# Mutating a minibinder against a DUF4426 protein

Our target is a DUF4426 domain-containing protein from Pseudomonadota.

Here is its sequence: MKRLLAALSLSFFAAAAHAEISQKFGSLEIHYNALTTDELLPEVARTYKIERSKTRGLLTVSVLKPNKVGVRMPVPAKLKVYATNPSQQLTHIDMREVKEGTAVYYLGEFRVSPPATLKFNATVEVAGEPKRELSFEQSFYR

And here is our starting minibinder: MSEMLRLLRRMAAAFDRRARRRGNRRAARRLARFFRRLARRYRRDPGARFTPLYLQDEAQNIIRQAEAEEEEEEEEQ

Modelled complex:
Amino acid sequence: MKRLLAALSLSFFAAAAHAEISQKFGSLEIHYNALTTDELLPEVARTYKIERSKTRGLLTVSVLKPNKVGVRMPVPAKLKVYATNPSQQLTHIDMREVKEGTAVYYLGEFRVSPPATLKFNATVEVAGEPKRELSFEQSFYR
Amino acid sequence: MSEMLRLLRRMAAAFDRRARRRGNRRAARRLARFFRRLARRYRRDPGARFTPLYLQDEAQNIIRQAEAEEEEEEEEQ
Repeated sequence: MKRLLAALSLSFFAAAAHAEISQKFGSLEIHYNALTTDELLPEVARTYKIERSKTRGLLTVSVLKPNKVGVRMPVPAKLKVYATNPSQQLTHIDMREVKEGTAVYYLGEFRVSPPATLKFNATVEVAGEPKRELSFEQSFYR
Repeated sequence: MSEMLRLLRRMAAAFDRRARRRGNRRAARRLARFFRRLARRYRRDPGARFTPLYLQDEAQNIIRQAEAEEEEEEEEQ
């Protein structure tokens, strides 16, 4: 019962997702999501002190690593993130750490003018792991 | 009623409204199933914790997936 709690609460559903919302790098599993902040529920936006807007975006990143018994747990990471648009203009995204119990997330706010497509590029450093690089695209409508 | 169950109820209602406004019944059904599963898990293990951001991200992904599937089915026809 208690042993199942931590494993199920953090990543079970996300690992089974159809859309690309995570990538695996060796033992690391990196989860990400990007949306315009008007898609946050007002309660969620208030909780994380985010202004809701059709022209502001939120990038969420979390990094999971198996512990000694194989349960994937969130771990601290150093992130360097930027986004590019189709015109190759680069925007740096400052990521901040949020801790809630055992959960660790990284939040980055950015400007976006929908409709738009952005390519996110992230360098992820975790203690004791090789530096990882990932990228993904997100389209913003409405 | 516990704070966690109240959070689950509020977010389930909010995302149900969102899915229905988008006209996606598949999303609405999957959202209801997701939140019921989490509530059942919490009742079995009151130590379980779900953050608002986790719930937001998972629920929005359910909508995204359901919309993509409907779009694919429409293109096949």

Nothing here is measured in a lab: the structures are computed, and every effect is judged from a predicted interface.

## Step 1: Met11Phe and Gln56Asn

We begin with Met11Phe and Gln56Asn. Met11, in the binder's first helix, rests on target Leu41. Gln56, in its third helix, hydrogen-bonds to the target backbone at Glu39 and Leu41 and touches target Leu40 and Val44.

Under these mutations, the interface is predicted to become stronger, so this design becomes the reference we build on. The binder shifts, and Phe11 reaches target Leu41, Glu43 and Val44, while Asn56 keeps the glutamine's contacts. Binder Gln60 now hydrogen-bonds to target Glu39, and binder Asn61 replaces Arg64 as a partner of target Asn33. The ring may cover more nonpolar surface, though either mutation could be responsible.

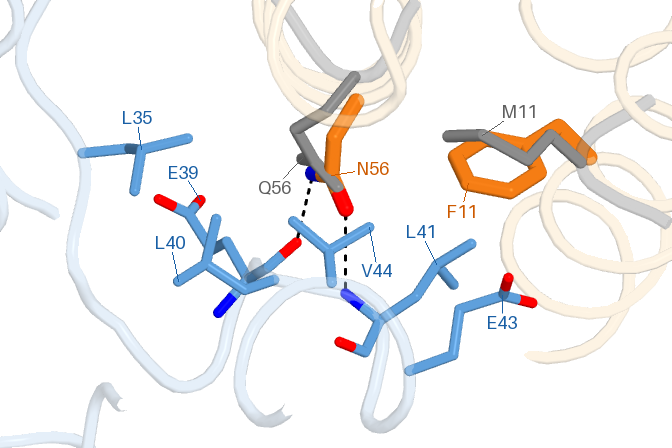
Met11Phe and Gln56Asn near target Glu39, Leu41 and Val44, with old side chains gray, new ones orange and target residues blue. Throughout, dashed lines are the polar contacts of just the one model drawn; only those that persist from model to model count as bonds in the text.

## Step 2: Arg10Lys and Phe15Leu

Arg10Lys changes a salt bridge partner of target Glu43, and Phe15Leu replaces a ring lying against target Leu41.

The computed verdict is strongly detrimental, and we keep the reference. No reliable binding arrangement emerges, so we can only suppose that lysine's shorter reach or leucine's smaller surface is costly.

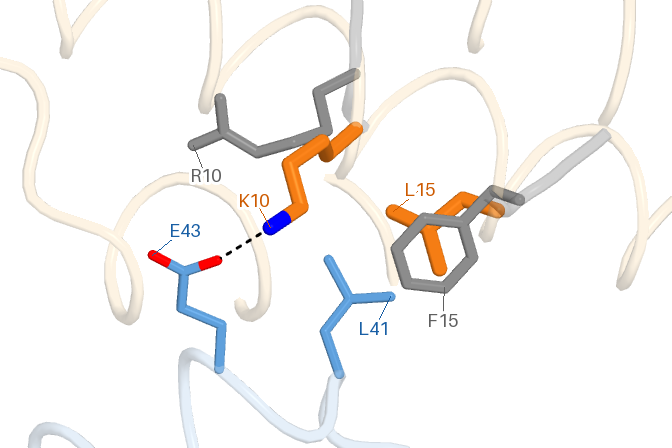
Arg10Lys and Phe15Leu with target Leu41 and Glu43.

## Step 3: Phe15Val and Glu58Lys

Now take Phe15Val with Glu58Lys. Binder Phe15 touches target Leu41, while binder Glu58 has no consistent partner.

Once these are in the sequence, predicted affinity is much lower, and the binder's placement is uncertain. Valine is small and a poor helix former, which could matter, but so could the charge reversal.

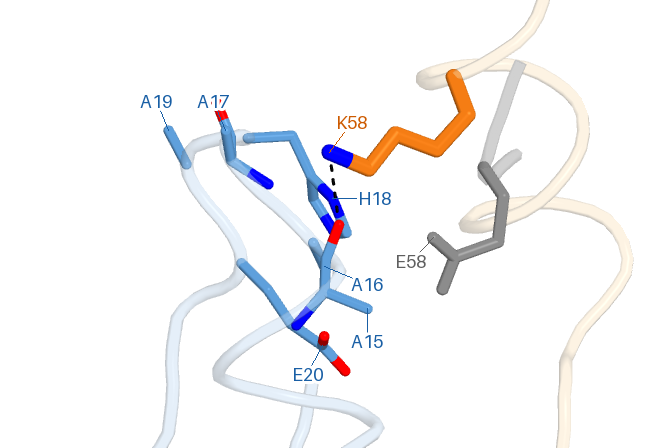
Glu58Lys with target residues Ala15 through Glu20.

## Step 4: Ala14Glu and Asn61Ala

Ala14Glu puts a charge where a methyl group meets target Leu41. Asn61Ala removes the amide that bonds to target Asn33.

The model says this pair greatly weakens the interface, and it offers no trustworthy complex. A carboxylate beside leucine and a lost hydrogen bond are both plausible costs.

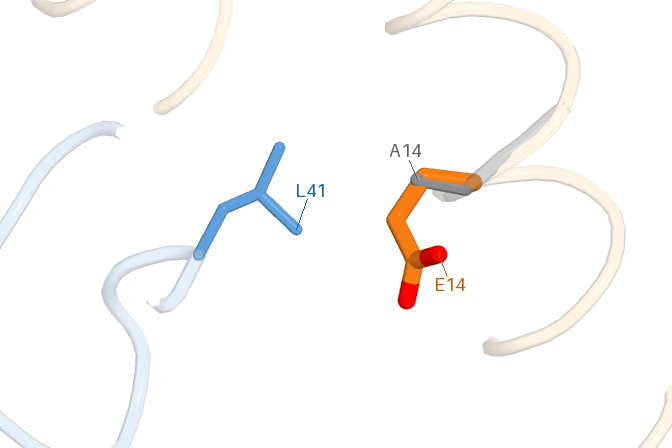
Ala14Glu with target Leu41.

## Step 5: Thr51Tyr and Asn56Ser

Thr51Tyr enlarges a binder loop residue that just grazes target Tyr48 and Glu100. Asn56Ser shortens the side chain holding the target backbone at Glu39 and Leu41.

For this variant, binding is predicted to be far worse, with no dependable contacts to inspect. Serine may fall short of that backbone, or tyrosine may crowd the loop.

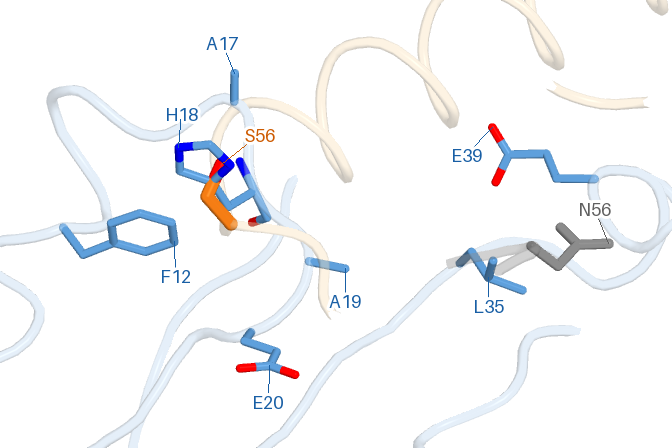
Asn56Ser, overlaid on the reference pose, with target residues including Leu35 and Glu39.

## Step 6: Leu53Phe and Gln65Ala

Next come Leu53Phe and Gln65Ala. Binder Leu53 nestles against target Tyr48, Thr60 and Tyr105, and its backbone hydrogen-bonds to that Tyr48. Binder Gln65 makes no regular contact.

Under these mutations, the modelled interface becomes much weaker, and the binder cannot be placed reliably. Perhaps the hollow that accepts leucine cannot accommodate a rigid ring.

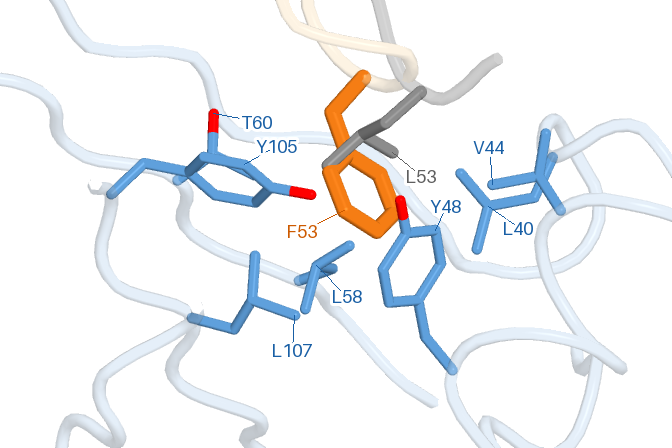
Leu53Phe with target Tyr48, Thr60, Tyr105 and Leu107.

## Step 7: Asn56Gln and Glu58Asp

Asn56Gln restores the original residue at the target's Glu39 and Leu41 backbone, while Glu58Asp shortens an unengaged acid.

The predicted verdict is detrimental, so the reference stands. In a shifted pose, Gln56 keeps the hydrogen bonds but loses target Val44, and Asp58 touches target Ala17. Binder Thr51 and Tyr54 also reach target Tyr105, so added contacts need not mean improvement. Together with step 1, this suggests the shorter amide fits better, although neither step isolates it.

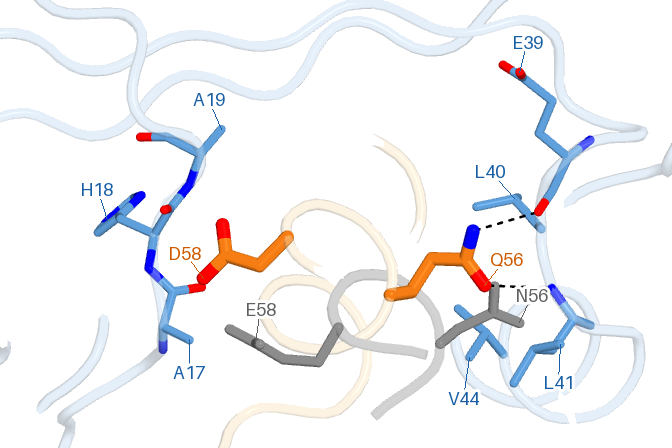
Asn56Gln and Glu58Asp with target Ala17, Glu39, Leu41 and Val44.

## Step 8: Gln60Asn and Ile62Phe

Gln60Asn shortens a side chain that lies against target Glu39 and hydrogen-bonds to it. Ile62Phe enlarges one with no lasting target contact.

Once both are in, we expect much lower affinity. The prediction settles on no clear complex; asparagine may miss the glutamate, or the added ring may get in the way.

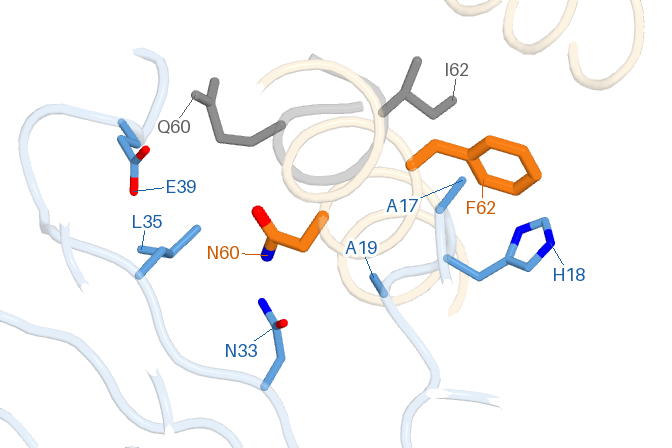
Gln60Asn and Ile62Phe, overlaid on the reference pose, with target Ala19, Asn33, Leu35 and Glu39.

## Step 9: Glu58Gln and Asn61Asp

Glu58Gln and Asn61Asp move a negative charge along the third helix, from an unpartnered position to the one bonded to target Asn33.

The model says this weakens the interface severely. Neither new residue holds a contact, the binder shifts, and its Leu53 loses the backbone bond to target Tyr48. Aspartate's side chain cannot donate a hydrogen bond, which may be what position 61 needs to do.

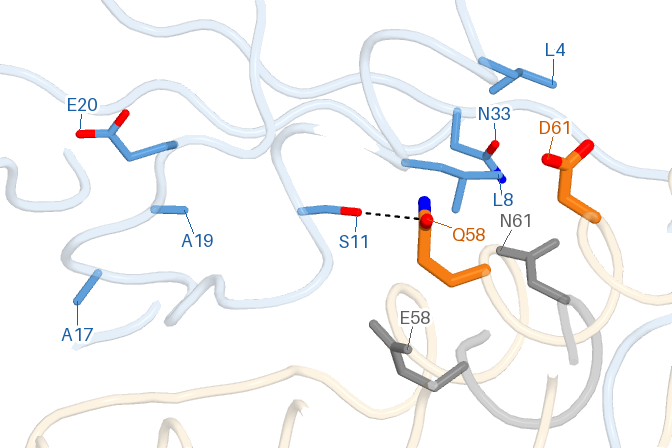
Glu58Gln and Asn61Asp with target Ala19, Glu20 and Asn33.

## Step 10: Phe15Ala and Glu58Lys

Phe15Ala removes the ring beside target Leu41, and Glu58Lys reverses the charge of the unpartnered glutamate.

For this variant, computed binding is far worse, and no convincing pose appears. Leucine, valine and alanine at binder position 15 have all accompanied large losses. That points toward a need for the ring, though each came with a second mutation.

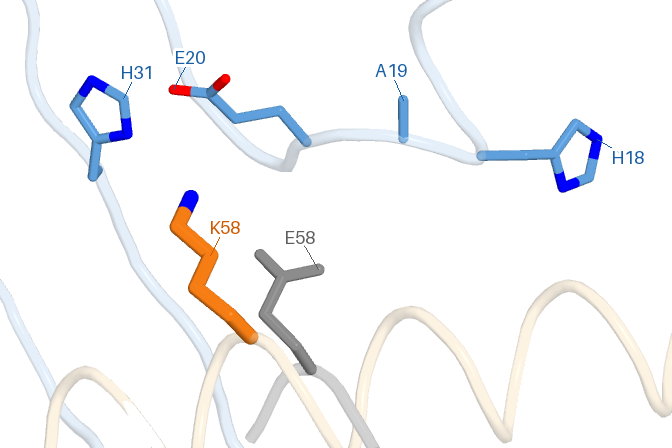
Glu58Lys with target His18, Ala19, Glu20 and His31.

## Step 11: Asn56Leu and Gln60Tyr

Asn56Leu and Gln60Tyr replace two binder amides, the first bonded to the target backbone at Glu39 and Leu41, the second to the Glu39 side chain.

Under this pair, the predicted interface becomes far weaker. Leu56 touches only target Leu40, and Tyr60 leans on target Asn33. The binder moves, and its Phe15 leaves target Leu41. A new salt bridge from binder Arg18 to target Glu39 apparently cannot make up for the missing amide bonds.

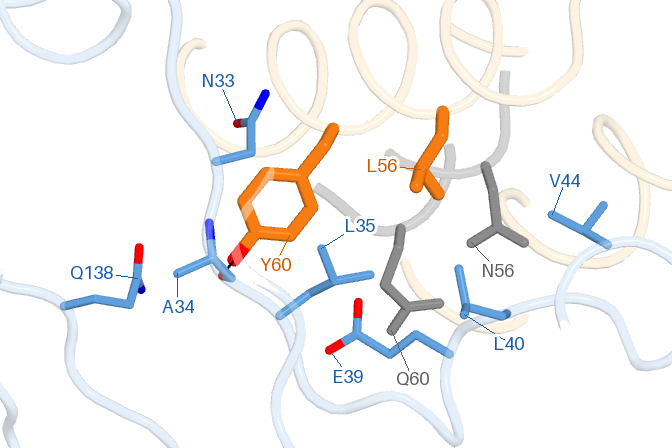
Asn56Leu and Gln60Tyr with target Asn33, Glu39 and Leu40.

## Step 12: Arg18Met and Tyr54Glu

Consider Arg18Met with Tyr54Glu. Binder Arg18 lies along target Glu39 and bonds to its backbone, close to the like charge of target Arg52. Binder Tyr54 has no stable partner.

The computed verdict is heavily detrimental, with the binding geometry unresolved. Methionine removes the possible repulsion, but the hydrogen bond it gives up may be worth more.

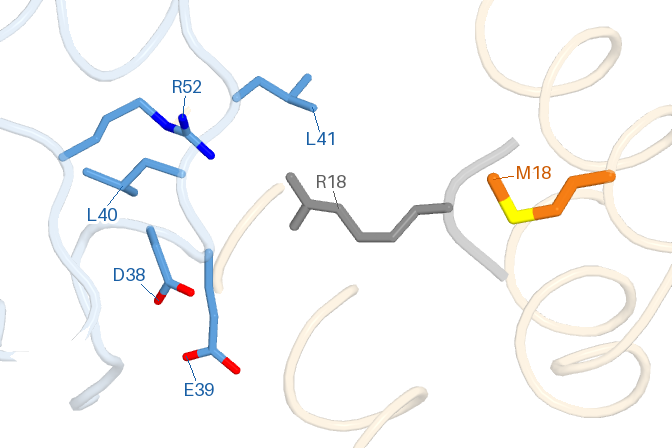
Arg18Met, overlaid on the reference pose, with target Glu39 and Arg52.

## Step 13: Glu58Ser and Asn61Leu

Glu58Ser trims the free glutamate, and Asn61Leu makes the partner of target Asn33 nonpolar.

Once these are in the sequence, modelled affinity is much lower. The pose shifts, Ser58 finds no firm contact, and Leu61 only brushes target Ala19, Glu20 and Asn33. As with alanine and aspartate at position 61, the missing amide is the likely cause.

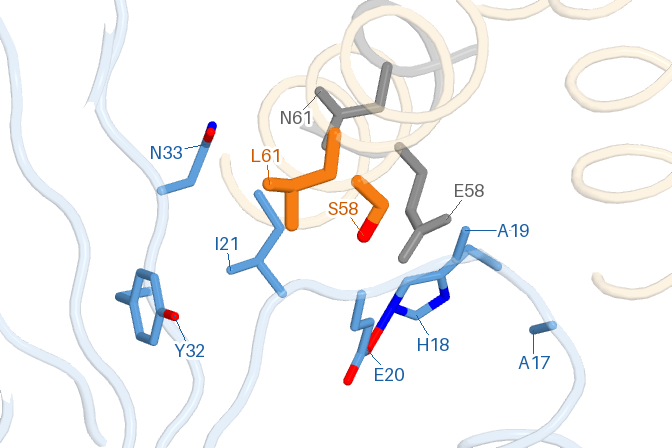
Glu58Ser and Asn61Leu with target Ala19, Glu20 and Asn33.

## Step 14: Asp57Asn and Glu58Ser

Here we pair Asp57Asn with Glu58Ser. Binder Asp57 touches and hydrogen-bonds to target Asn33, while binder Glu58 remains unengaged.

The model says these mutations strengthen the interface, and both enter the reference. Asn57 still touches target Asn33 but bonds to target Thr60, and Ser58 meets target Ala19. Elsewhere, binder Phe34 reaches that same alanine, Leu53 adds target Leu107, and Tyr54 bonds to target Glu20. Shedding two negative charges may ease the approach to that glutamate, though we cannot divide the credit.

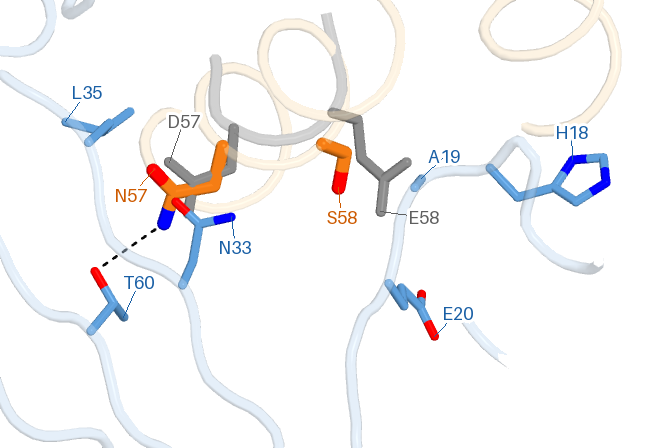
Asp57Asn and Glu58Ser with target Ala19, Glu20, Asn33 and Thr60.

## Step 15: Phe15Met and Asn56Ala

On our new reference, Phe15Met puts a flexible chain where the ring meets target Leu41. Asn56Ala removes the amide bonded to the target backbone.

For this variant, we expect far worse binding, and the prediction leaves the pose in doubt. Alanine cannot make those side-chain hydrogen bonds, and methionine may be a poor substitute for the ring.

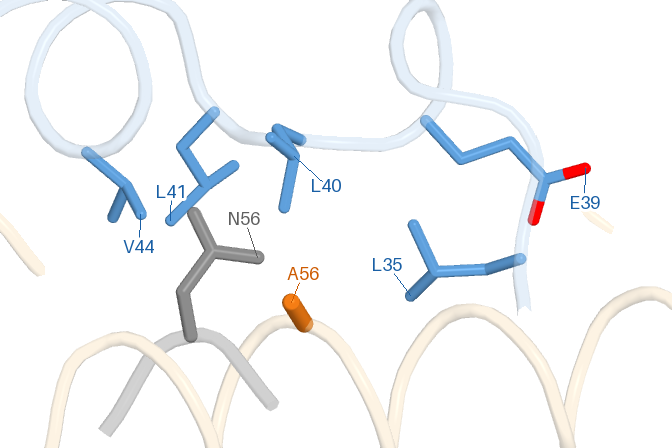
Asn56Ala with target Glu39, Leu40, Leu41 and Val44.

## Step 16: Ala14Tyr and Asn56Arg

Ala14Tyr and Asn56Arg enlarge two binder residues that meet target Leu41, one by packing and the other through a bond to its backbone.

Under these mutations, the computed interface becomes much weaker. We have no credible complex to examine, but crowding around that leucine is a reasonable guess.

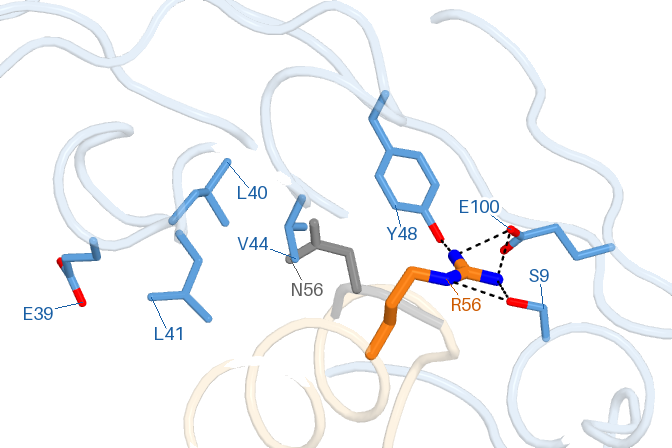
Asn56Arg with target Glu39, Leu41, Val44 and Tyr48.

## Step 17: Phe15Tyr and Tyr54Val

Phe15Tyr adds a hydroxyl to the ring on target Leu41. Tyr54Val replaces a residue that lies against target Glu20 and hydrogen-bonds to it.

The predicted verdict is strongly detrimental. Tyr15 still touches the leucine, Val54 only skims target Ala16 and Glu20, and binder Arg64 loses target Gln138. The cost could come from the added hydroxyl, the lost hydrogen bond or valine's poor fit in a helix.

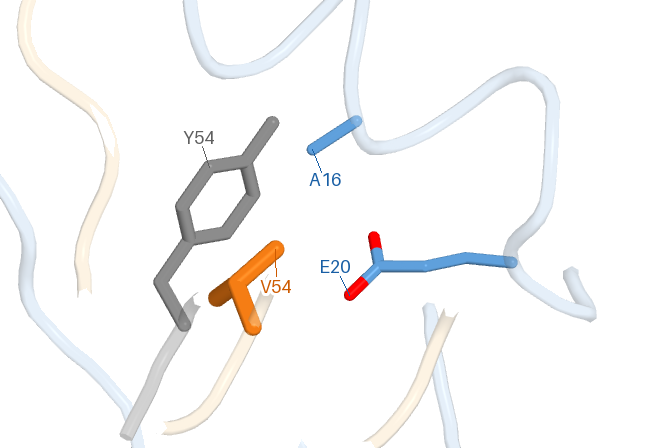
Tyr54Val with target Ala16 and Glu20.

## Step 18: Phe50Tyr and Tyr54Glu

Phe50Tyr alters a binder loop residue with no regular contact, and Tyr54Glu makes the partner of target Glu20 acidic.

Once these are in the sequence, predicted affinity is about unchanged, and we keep the reference. The binder shifts, Tyr50 meets target Ala15, and Glu54 grazes target Phe12 and Glu20. Binder Leu38 and Arg49 gain contacts nearby. Either the Tyr54 bond is dispensable or the new packing compensates, which casts some suspicion on Arg18Met in step 12.

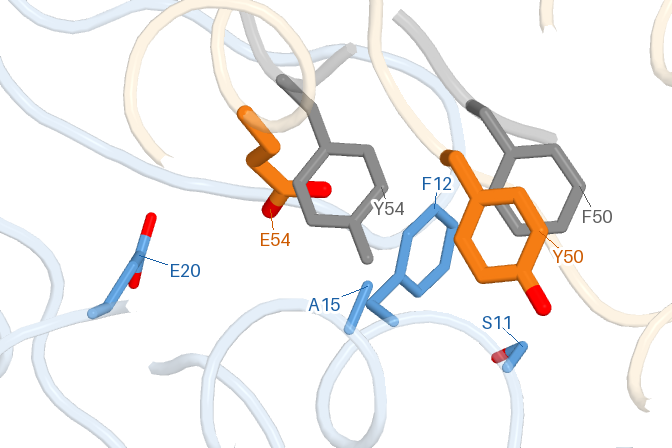
Phe50Tyr and Tyr54Glu with target Phe12, Ala15 and Glu20.

## What this target wants

Our best design comes from step 14. It carries Met11Phe, Gln56Asn, Asp57Asn and Glu58Ser, has a confidently modelled interface, and is predicted to bind far better than the start.

Here is its sequence: MSEMLRLLRRFAAAFDRRARRRGNRRAARRLARFFRRLARRYRRDPGARFTPLYLNNSAQNIIRQAEAEEEEEEEEQ

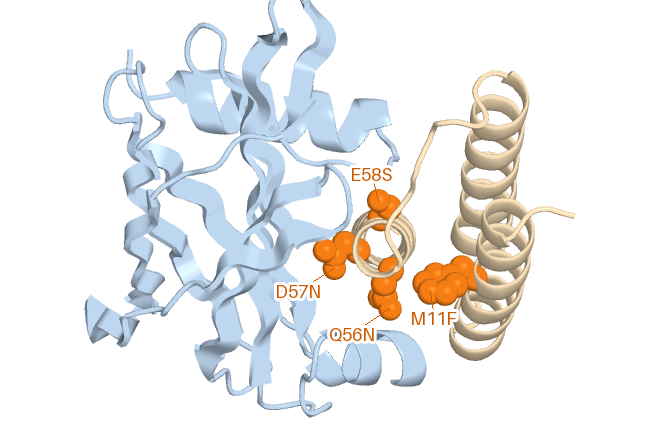
The whole final complex, with the target pale blue, the binder pale orange and side chains that differ from the start as orange spheres.

So what do the predictions favor? Our mutations all come in pairs, so each preference is an inference.

On the binder's first helix, they favor nonpolar cover for target Leu41: phenylalanines at 11 and 15, and a small alanine at 14. Arginines flank this patch, with Arg10 pairing with target Glu43 and Arg18 bonding to the backbone of target Glu39.

On the third helix, they favor Leu53 against target Tyr48, Tyr105 and Leu107, followed by neutral amides of suitable length. Asn56 holds the target backbone at Glu39 and Leu41, Asn57 bonds to target Thr60, Gln60 to target Glu39, and Asn61 to target Asn33. A small, uncharged Ser58 suits target Ala19, at least alongside Asn57. Binder positions 50 and 54 appear to allow some variation.

The predictions argue against replacing binder Phe15, adding bulk or charge at 14, putting a ring at 53, or exchanging the amides at 56, 60 and 61. The binder they favor covers the target's exposed leucine closely and places its hydrogen-bonding groups precisely beside it.